# Reshaping an antibody against a PemK/MazF toxin

Near the start of the target's chain, a helix displays two aromatic rings beside acidic side chains. This patch and its surroundings formed the surface covered by the starting antibody Fv. The target was a type II toxin-antitoxin system PemK/MazF family toxin from an Alphaproteobacteria bacterium.

Target sequence: MTEDLDSFEEAYAMAKLPPRLTGLPMAVWITPNEGFPHDVRVRVSRIPGGRGRWPDAASVAVRPQPREIATGSLTTADFAAVGRWIDLNRAVIVDYRDGSIDIDEVLQRLARLP

Starting antibody: VH: QVQLVQSGAEVKKPGSSVKVSCKASGGSFYNDALSWVRQAPGQGLEWMGWIMAHLDWENYAQKFQGRVIITADESSNTAYMELNSLKSEDTAVYYCAKQNRDPSSSSGRFTPAGLGIWGQGTMVTVSS VL: DIVLTQTPLSLPVSLGDQASISCRSSQSLLSSRGNNYLHWYLQKPGQSPKLLIYKASNRYSGVPDRFSGSGSGTDFTLKISRVEAEDLGVYFCSQDLTPSSITFGAGTKLELK

The two are predicted to dock like this:
Amino acid sequence: MTEDLDSFEEAYAMAKLPPRLTGLPMAVWITPNEGFPHDVRVRVSRIPGGRGRWPDAASVAVRPQPREIATGSLTTADFAAVGRWIDLNRAVIVDYRDGSIDIDEVLQRLARLP
Amino acid sequence: QVQLVQSGAEVKKPGSSVKVSCKASGGSFYNDALSWVRQAPGQGLEWMGWIMAHLDWENYAQKFQGRVIITADESSNTAYMELNSLKSEDTAVYYCAKQNRDPSSSSGRFTPAGLGIWGQGTMVTVSS
Amino acid sequence: DIVLTQTPLSLPVSLGDQASISCRSSQSLLSSRGNNYLHWYLQKPGQSPKLLIYKASNRYSGVPDRFSGSGSGTDFTLKISRVEAEDLGVYFCSQDLTPSSITFGAGTKLELK
Repeated sequence: MTEDLDSFEEAYAMAKLPPRLTGLPMAVWITPNEGFPHDVRVRVSRIPGGRGRWPDAASVAVRPQPREIATGSLTTADFAAVGRWIDLNRAVIVDYRDGSIDIDEVLQRLARLP
Repeated sequence: QVQLVQSGAEVKKPGSSVKVSCKASGGSFYNDALSWVRQAPGQGLEWMGWIMAHLDWENYAQKFQGRVIITADESSNTAYMELNSLKSEDTAVYYCAKQNRDPSSSSGRFTPAGLGIWGQGTMVTVSS
Repeated sequence: DIVLTQTPLSLPVSLGDQASISCRSSQSLLSSRGNNYLHWYLQKPGQSPKLLIYKASNRYSGVPDRFSGSGSGTDFTLKISRVEAEDLGVYFCSQDLTPSSITFGAGTKLELK
């Protein structure tokens, strides 16, 4: 079963979080609750820095634990960093996906990776 | 409202390239899809590709893959379409067009709703 | 690619007539979220196309209510309840169901008899 059936609609909804906000080496995107059929996940750029390419981004499940949707999408180091960032911010990411908070509150609550 | 103003007409020889600009005023296309569409004389509309600049995501019609490059410059609020290896059949009016968002739906902010704003068109003539 | 077939290709009318234009898609344009990604444009001579109807049945801003769209899935119709001189031109349907392929119908020329 493909999880990308309505990717054009999803792309419109995405919020980009650059490295300066997350402490990660790459840009990531999070999705609000706009009725998408898959569970909460983070899109992760495979290009270092703030200029990421969303179509080539990896997908990482947020719960119950960080998990690559397609294995081998990220380097071991990048997956580990993203995993630590997700563990630090799981509640914020889930609350945004559930519609409990908006992007302004995400930015207030978001913790940078040390 | 957003207006899209395109660069002027061009006459080109076969084998050369053309780069058409599309400048937005009164708003931005950066968070929306911006398409390029062409129309050969007396013919219908042909989609060439689009860019979602905020995602660094561009997509090209298969027919133009490898010949077209669509780019955007956020600081100047300008998009560009470059078509390489021109042929006489590339003679057409080239339009940029910004995707409309559906304002009347509770989910409409993430559902595209056609090409709502169009540039005035740029005639490109390819002749030997 | 999703093929859009418009009928008729030429539609002669008198002013005040009702006009009806069909667009048939080779694949369903109804997304899993209930949206029909079929749009209608009018191109008057020497002008850029203008959006009339988006997502099958929604009038774009400033479009008179004599224009209406209907249909779902593969079969769509644009109707003009009373044709006015400003309505003459070429009508295109278009689909953008997937981001990798946007297509247009061949057009229907609405012209005076």

All structures and effects on binding were computed, not measured. Residues are numbered sequentially along each chain, and those without a heavy-chain or light-chain label belong to the target. Each mutant was compared with the reference, the best design up to that point.

Mutant 1. Heavy-chain Thr111Ser with light-chain Ser31Val and Pro99Ser ranked worse. Originally, heavy-chain Thr111 rested against target Glu9, light-chain Ser31 grazed it, and light-chain Pro99 lay against Phe8. The mutant could not be placed reliably on the target, so its contacts offered no explanation.

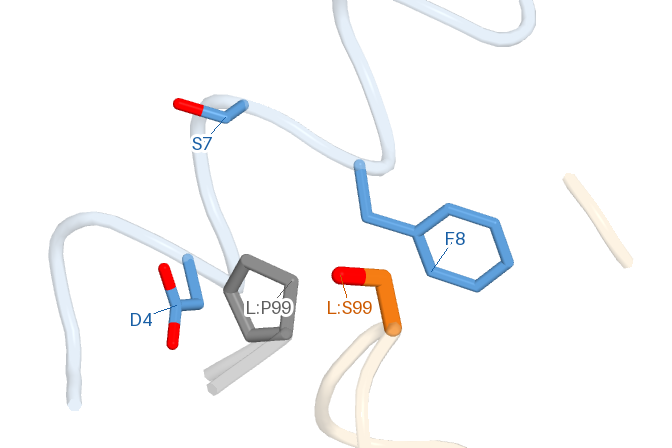
Light-chain Pro99Ser near target Asp4, Ser7 and Phe8, with the old side chain gray, the new one orange and target residues blue. These views use one predicted model apiece and draw its polar contacts as dashes; the description keeps to bonds found in a majority of the models.

Mutant 2. Heavy-chain Leu55Arg and Phe110Tyr with light-chain Pro99Val ranked better and became the reference. The antibody shifted: heavy-chain residue 55 left target Trp29 and Trp54 to lie against Lys16 and hydrogen-bond to the Ala11 backbone, while heavy-chain residue 110 moved from Ala13 to Asp102. Light-chain Val99 kept the Phe8 contact and added a backbone hydrogen bond with Asp6, plausibly because valine has the backbone NH that proline lacks. Heavy-chain Asp56 also switched its salt bridge from Lys16 to Arg20. No single swap could be credited.

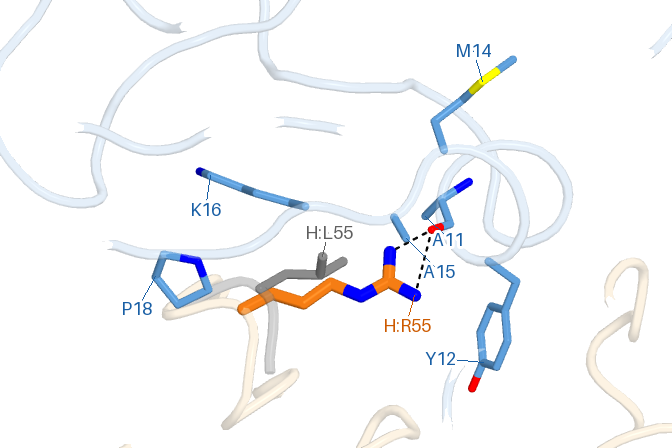
Heavy-chain Leu55Arg near target Ala11 and Lys16, with the old binder laid onto the new pose.

Mutant 3. Pairing heavy-chain Trp57His with light-chain Arg33Glu ranked worse. The tryptophan had leaned on target Ala11, whereas histidine only brushed Arg51. The arginine had formed a salt bridge with Glu34, and its replacement put a negative charge near both Glu9 and Glu34, probably causing repulsion.

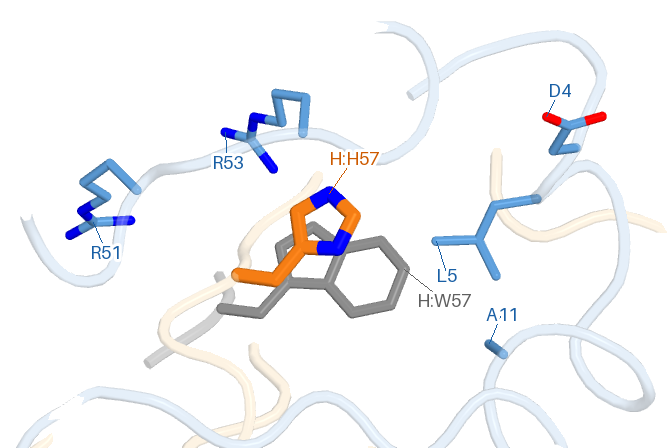
Heavy-chain Trp57His beside target Ala11, Arg51 and Arg53.

Mutant 4. With heavy-chain Pro103Arg and light-chain Ile102Phe, the design ranked better, and both swaps were kept. The proline had made no lasting contact, but arginine hydrogen-bonded to the backbone of target Gly99. Phenylalanine met Phe8 as isoleucine had, perhaps with a better fit between rings. Either swap could have supplied the gain.

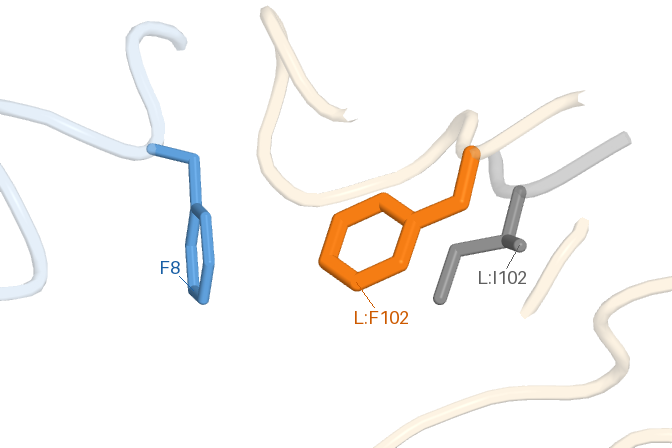
Light-chain Ile102Phe next to target Phe8.

Mutant 5. Heavy-chain Arg55Leu and Tyr110Phe, both returns to starting residues, ranked worse. Leucine still touched target Lys16 but lost the hydrogen bond that arginine by then made to the Met14 backbone. Phenylalanine stayed against Asp102, so the missing arginine was a plausible, unproven cause.

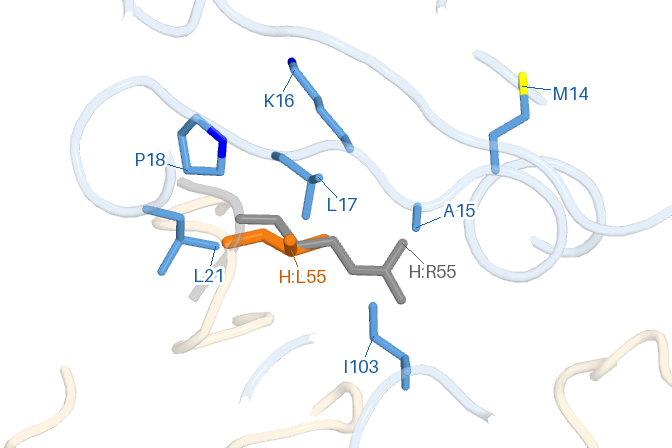
Heavy-chain Arg55Leu among target Met14, Lys16 and Ile103.

Mutant 6. Heavy-chain Ala33Thr and Tyr110Leu ranked about the same, leaving the reference unchanged. Alanine had skimmed target Phe8, and threonine skimmed both Phe8 and Tyr12. Leucine preserved the packing against Asp102, suggesting that a ring was not essential there, although new salt bridges elsewhere may have hidden a cost.

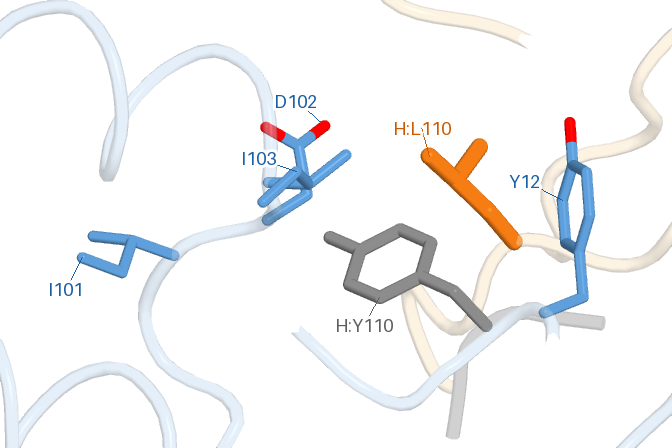
Heavy-chain Tyr110Leu near target Tyr12, Asp102 and Ile103.

Mutant 7. The combination of heavy-chain Tyr30Met and Pro112Leu ranked worse. Heavy-chain position 30 had no stable contact before or after. The proline had nestled against target Phe8, Glu9 and Tyr12, while leucine, in a different pose, lost Tyr12 and gained a backbone hydrogen bond to Glu9. The compact, rigid proline may have held its loop in a shape suited to the helix.

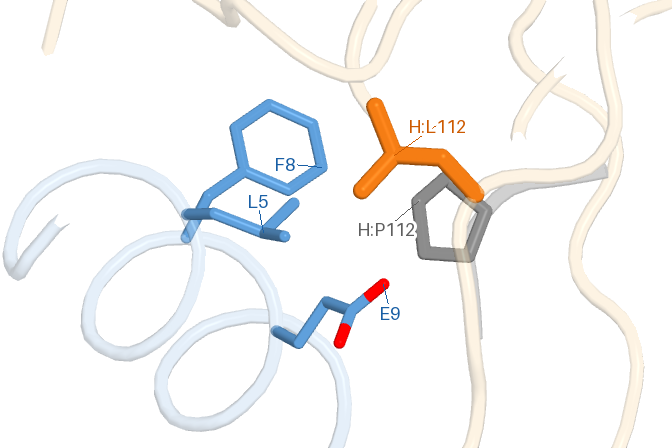
Heavy-chain Pro112Leu by target Phe8 and Glu9, with the old binder overlaid on the new pose.

Mutant 8. Heavy-chain Arg109Tyr and light-chain Leu97Val ranked better and were carried forward. Tyrosine gave up a salt bridge with target Glu10 but stayed against Ala13 and Pro32, nonpolar residues that may suit a ring. Valine retained leucine's backbone hydrogen bond with Phe8. Elsewhere, heavy-chain Ala33 gained contacts with Phe8 and Tyr12, so the benefit may have been partly indirect.

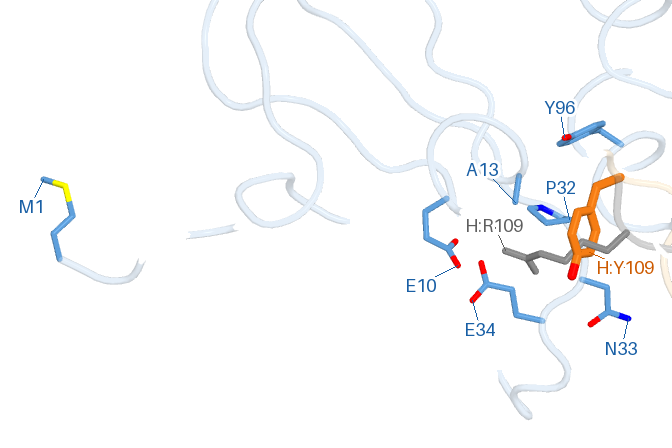
Heavy-chain Arg109Tyr among target Glu10, Ala13 and Pro32.

Mutant 9. Heavy-chain Gly108Glu with Tyr109Arg ranked worse. Glycine had lightly touched target Asp102, whereas glutamate, perhaps unwelcome near another acid, found no steady partner. The restored arginine kept Pro32 but lost Ala13. This fitted a preference for tyrosine without isolating it.

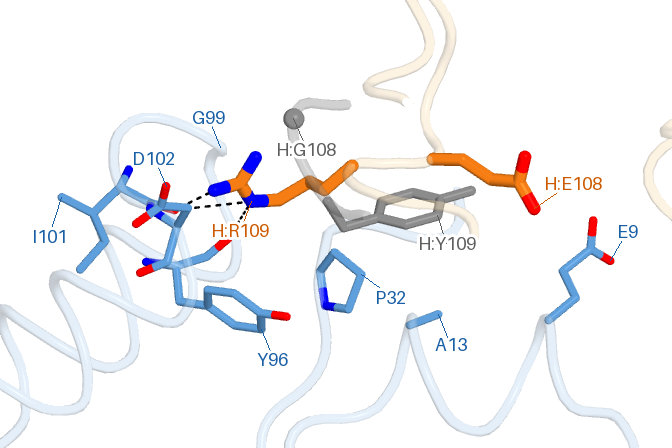
Heavy-chain Tyr109Arg and Gly108Glu near target Ala13, Pro32 and Asp102.

Mutant 10. A design carrying heavy-chain Gln99His and light-chain Tyr37Leu ranked worse. Glutamine had contacted both target Phe8 and Tyr12, but histidine reached only Phe8. Leucine, having no hydroxyl, lost the tyrosine's hydrogen bond to Glu9, and the salt bridge from light-chain Arg33 to Glu9 disappeared too.

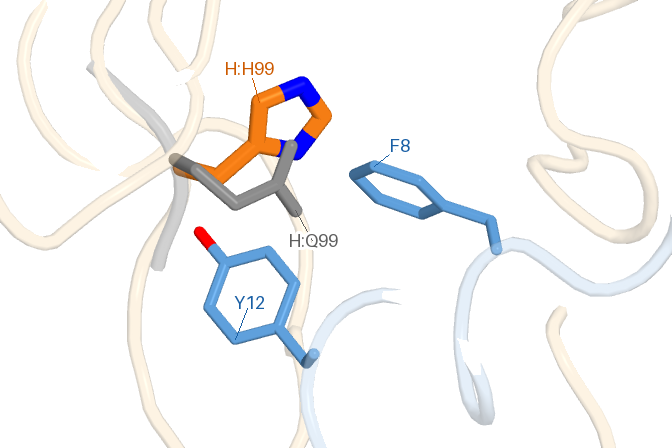
Heavy-chain Gln99His beside target Phe8 and Tyr12.

Mutant 11. Heavy-chain Arg55Asp together with Gln99His ranked far worse. Histidine again missed target Tyr12. The arginine had lain against Ile103 in this reference, while aspartate sat against Lys16, and heavy-chain Asn31 lost its hydrogen bond to Asp104. The steeper fall than in mutant 10 hinted that aspartate was costly, possibly because acidic Asp102 and Asp104 flank Ile103.

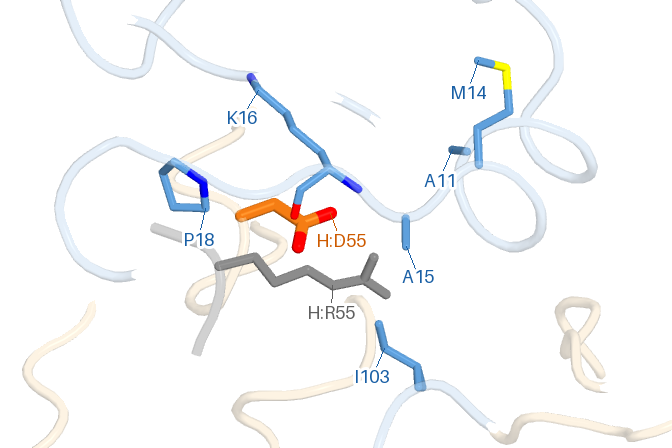
Heavy-chain Arg55Asp near target Lys16 and Ile103.

Mutant 12. Heavy-chain Gln99Thr plus light-chain Asn35Tyr ranked worse. Threonine maintained contact with both target Phe8 and Tyr12. The bulky tyrosine, however, only grazed Glu9, to which asparagine had hydrogen-bonded. That lost bond was the more visible explanation, though either swap could have contributed.

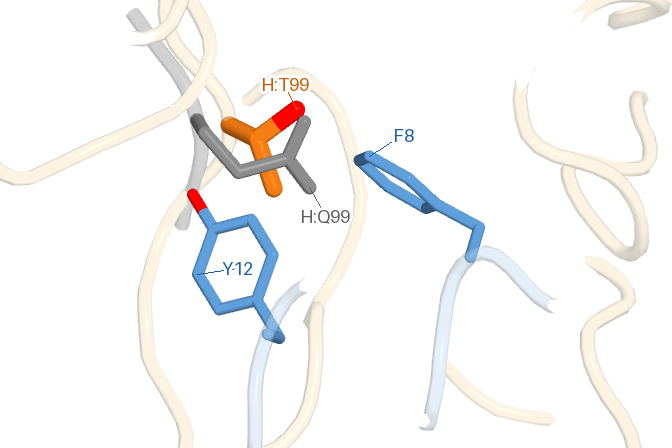
Heavy-chain Gln99Thr with target Phe8 and Tyr12.

Mutant 13. With heavy-chain Asp56Tyr and light-chain Ser31Thr, the design ranked far worse. Tyrosine touched target Pro18 and Arg20 but could not replace aspartate's salt bridge to Arg20, and heavy-chain His54 lost its contacts with Arg20 and Leu21. Threonine kept serine's hydrogen bond to Glu9, although light-chain Arg33 lost its salt bridge there. Losing two charge pairs probably contributed to the drop.

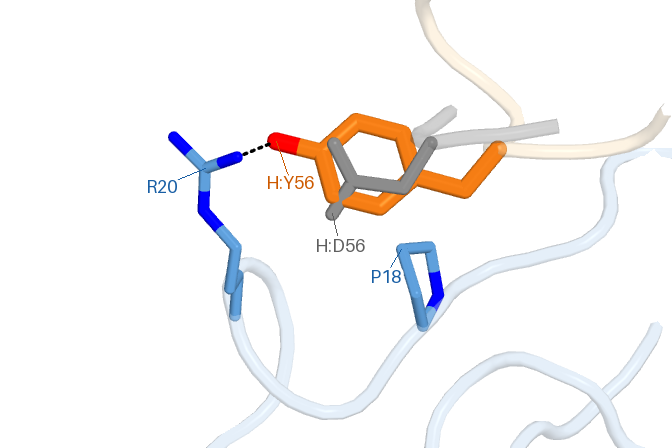
Heavy-chain Asp56Tyr beside target Pro18 and Arg20.

Mutant 14. Heavy-chain Trp50Tyr with light-chain Asn35Thr and Tyr37Ile ranked far worse. The new tyrosine still met target Phe8, and threonine still hydrogen-bonded to Glu9. Isoleucine scarcely reached Glu9, losing the same hydrogen bond as leucine in mutant 10. Heavy-chain Ala33 also lost its hold on Phe8 and Tyr12, so the damage may have been spread out.

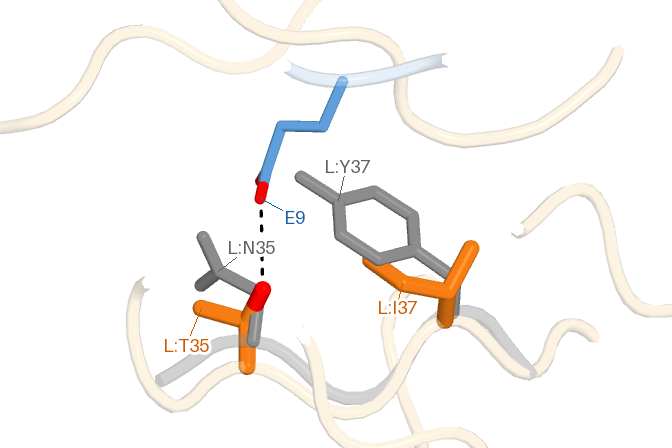
Light-chain Tyr37Ile and Asn35Thr around target Glu9, with the old binder laid onto the new pose.

The best design overall was mutant 8, which ranked far better than the start and had a moderately confident predicted interface. It carried heavy-chain Leu55Arg, Pro103Arg, Arg109Tyr and Phe110Tyr, plus light-chain Leu97Val, Pro99Val and Ile102Phe.

Final antibody: VH: QVQLVQSGAEVKKPGSSVKVSCKASGGSFYNDALSWVRQAPGQGLEWMGWIMAHRDWENYAQKFQGRVIITADESSNTAYMELNSLKSEDTAVYYCAKQNRDRSSSSGYYTPAGLGIWGQGTMVTVSS VL: DIVLTQTPLSLPVSLGDQASISCRSSQSLLSSRGNNYLHWYLQKPGQSPKLLIYKASNRYSGVPDRFSGSGSGTDFTLKISRVEAEDLGVYFCSQDVTVSSFTFGAGTKLELK

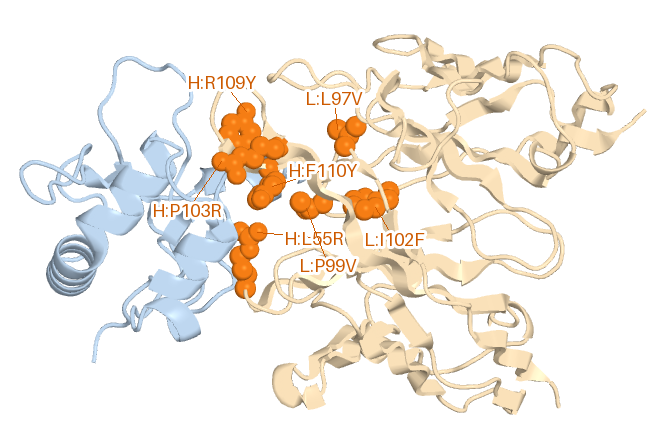
The whole final complex, with the target pale blue, the binder pale orange and side chains that differ from the start as orange spheres.

The predictions favored a binder that enclosed target Phe8 and Tyr12. Heavy-chain Trp50 and light-chain Val99 and Phe102 gave Phe8 nonpolar company, while heavy-chain Gln99 and Pro112 touched both rings. Beside them, Glu9 called for hydrogen-bond donors at light-chain Ser31, Asn35 and Tyr37, and a positive charge at light-chain Arg33.

Around that core, the favored designs had an acid at heavy-chain 56 facing Arg20, arginine at heavy-chain 55, and tyrosine at heavy-chain 109 over Ala13 and Pro32. Heavy-chain 110 appeared to accept either tyrosine or leucine. Because swaps always came in groups, these preferences remain inferences. The predictions argued against placing acids near the target's acids, removing hydrogen bonds to Glu9, loosening the packing on Tyr12, or trading the Arg20 salt bridge for bulk.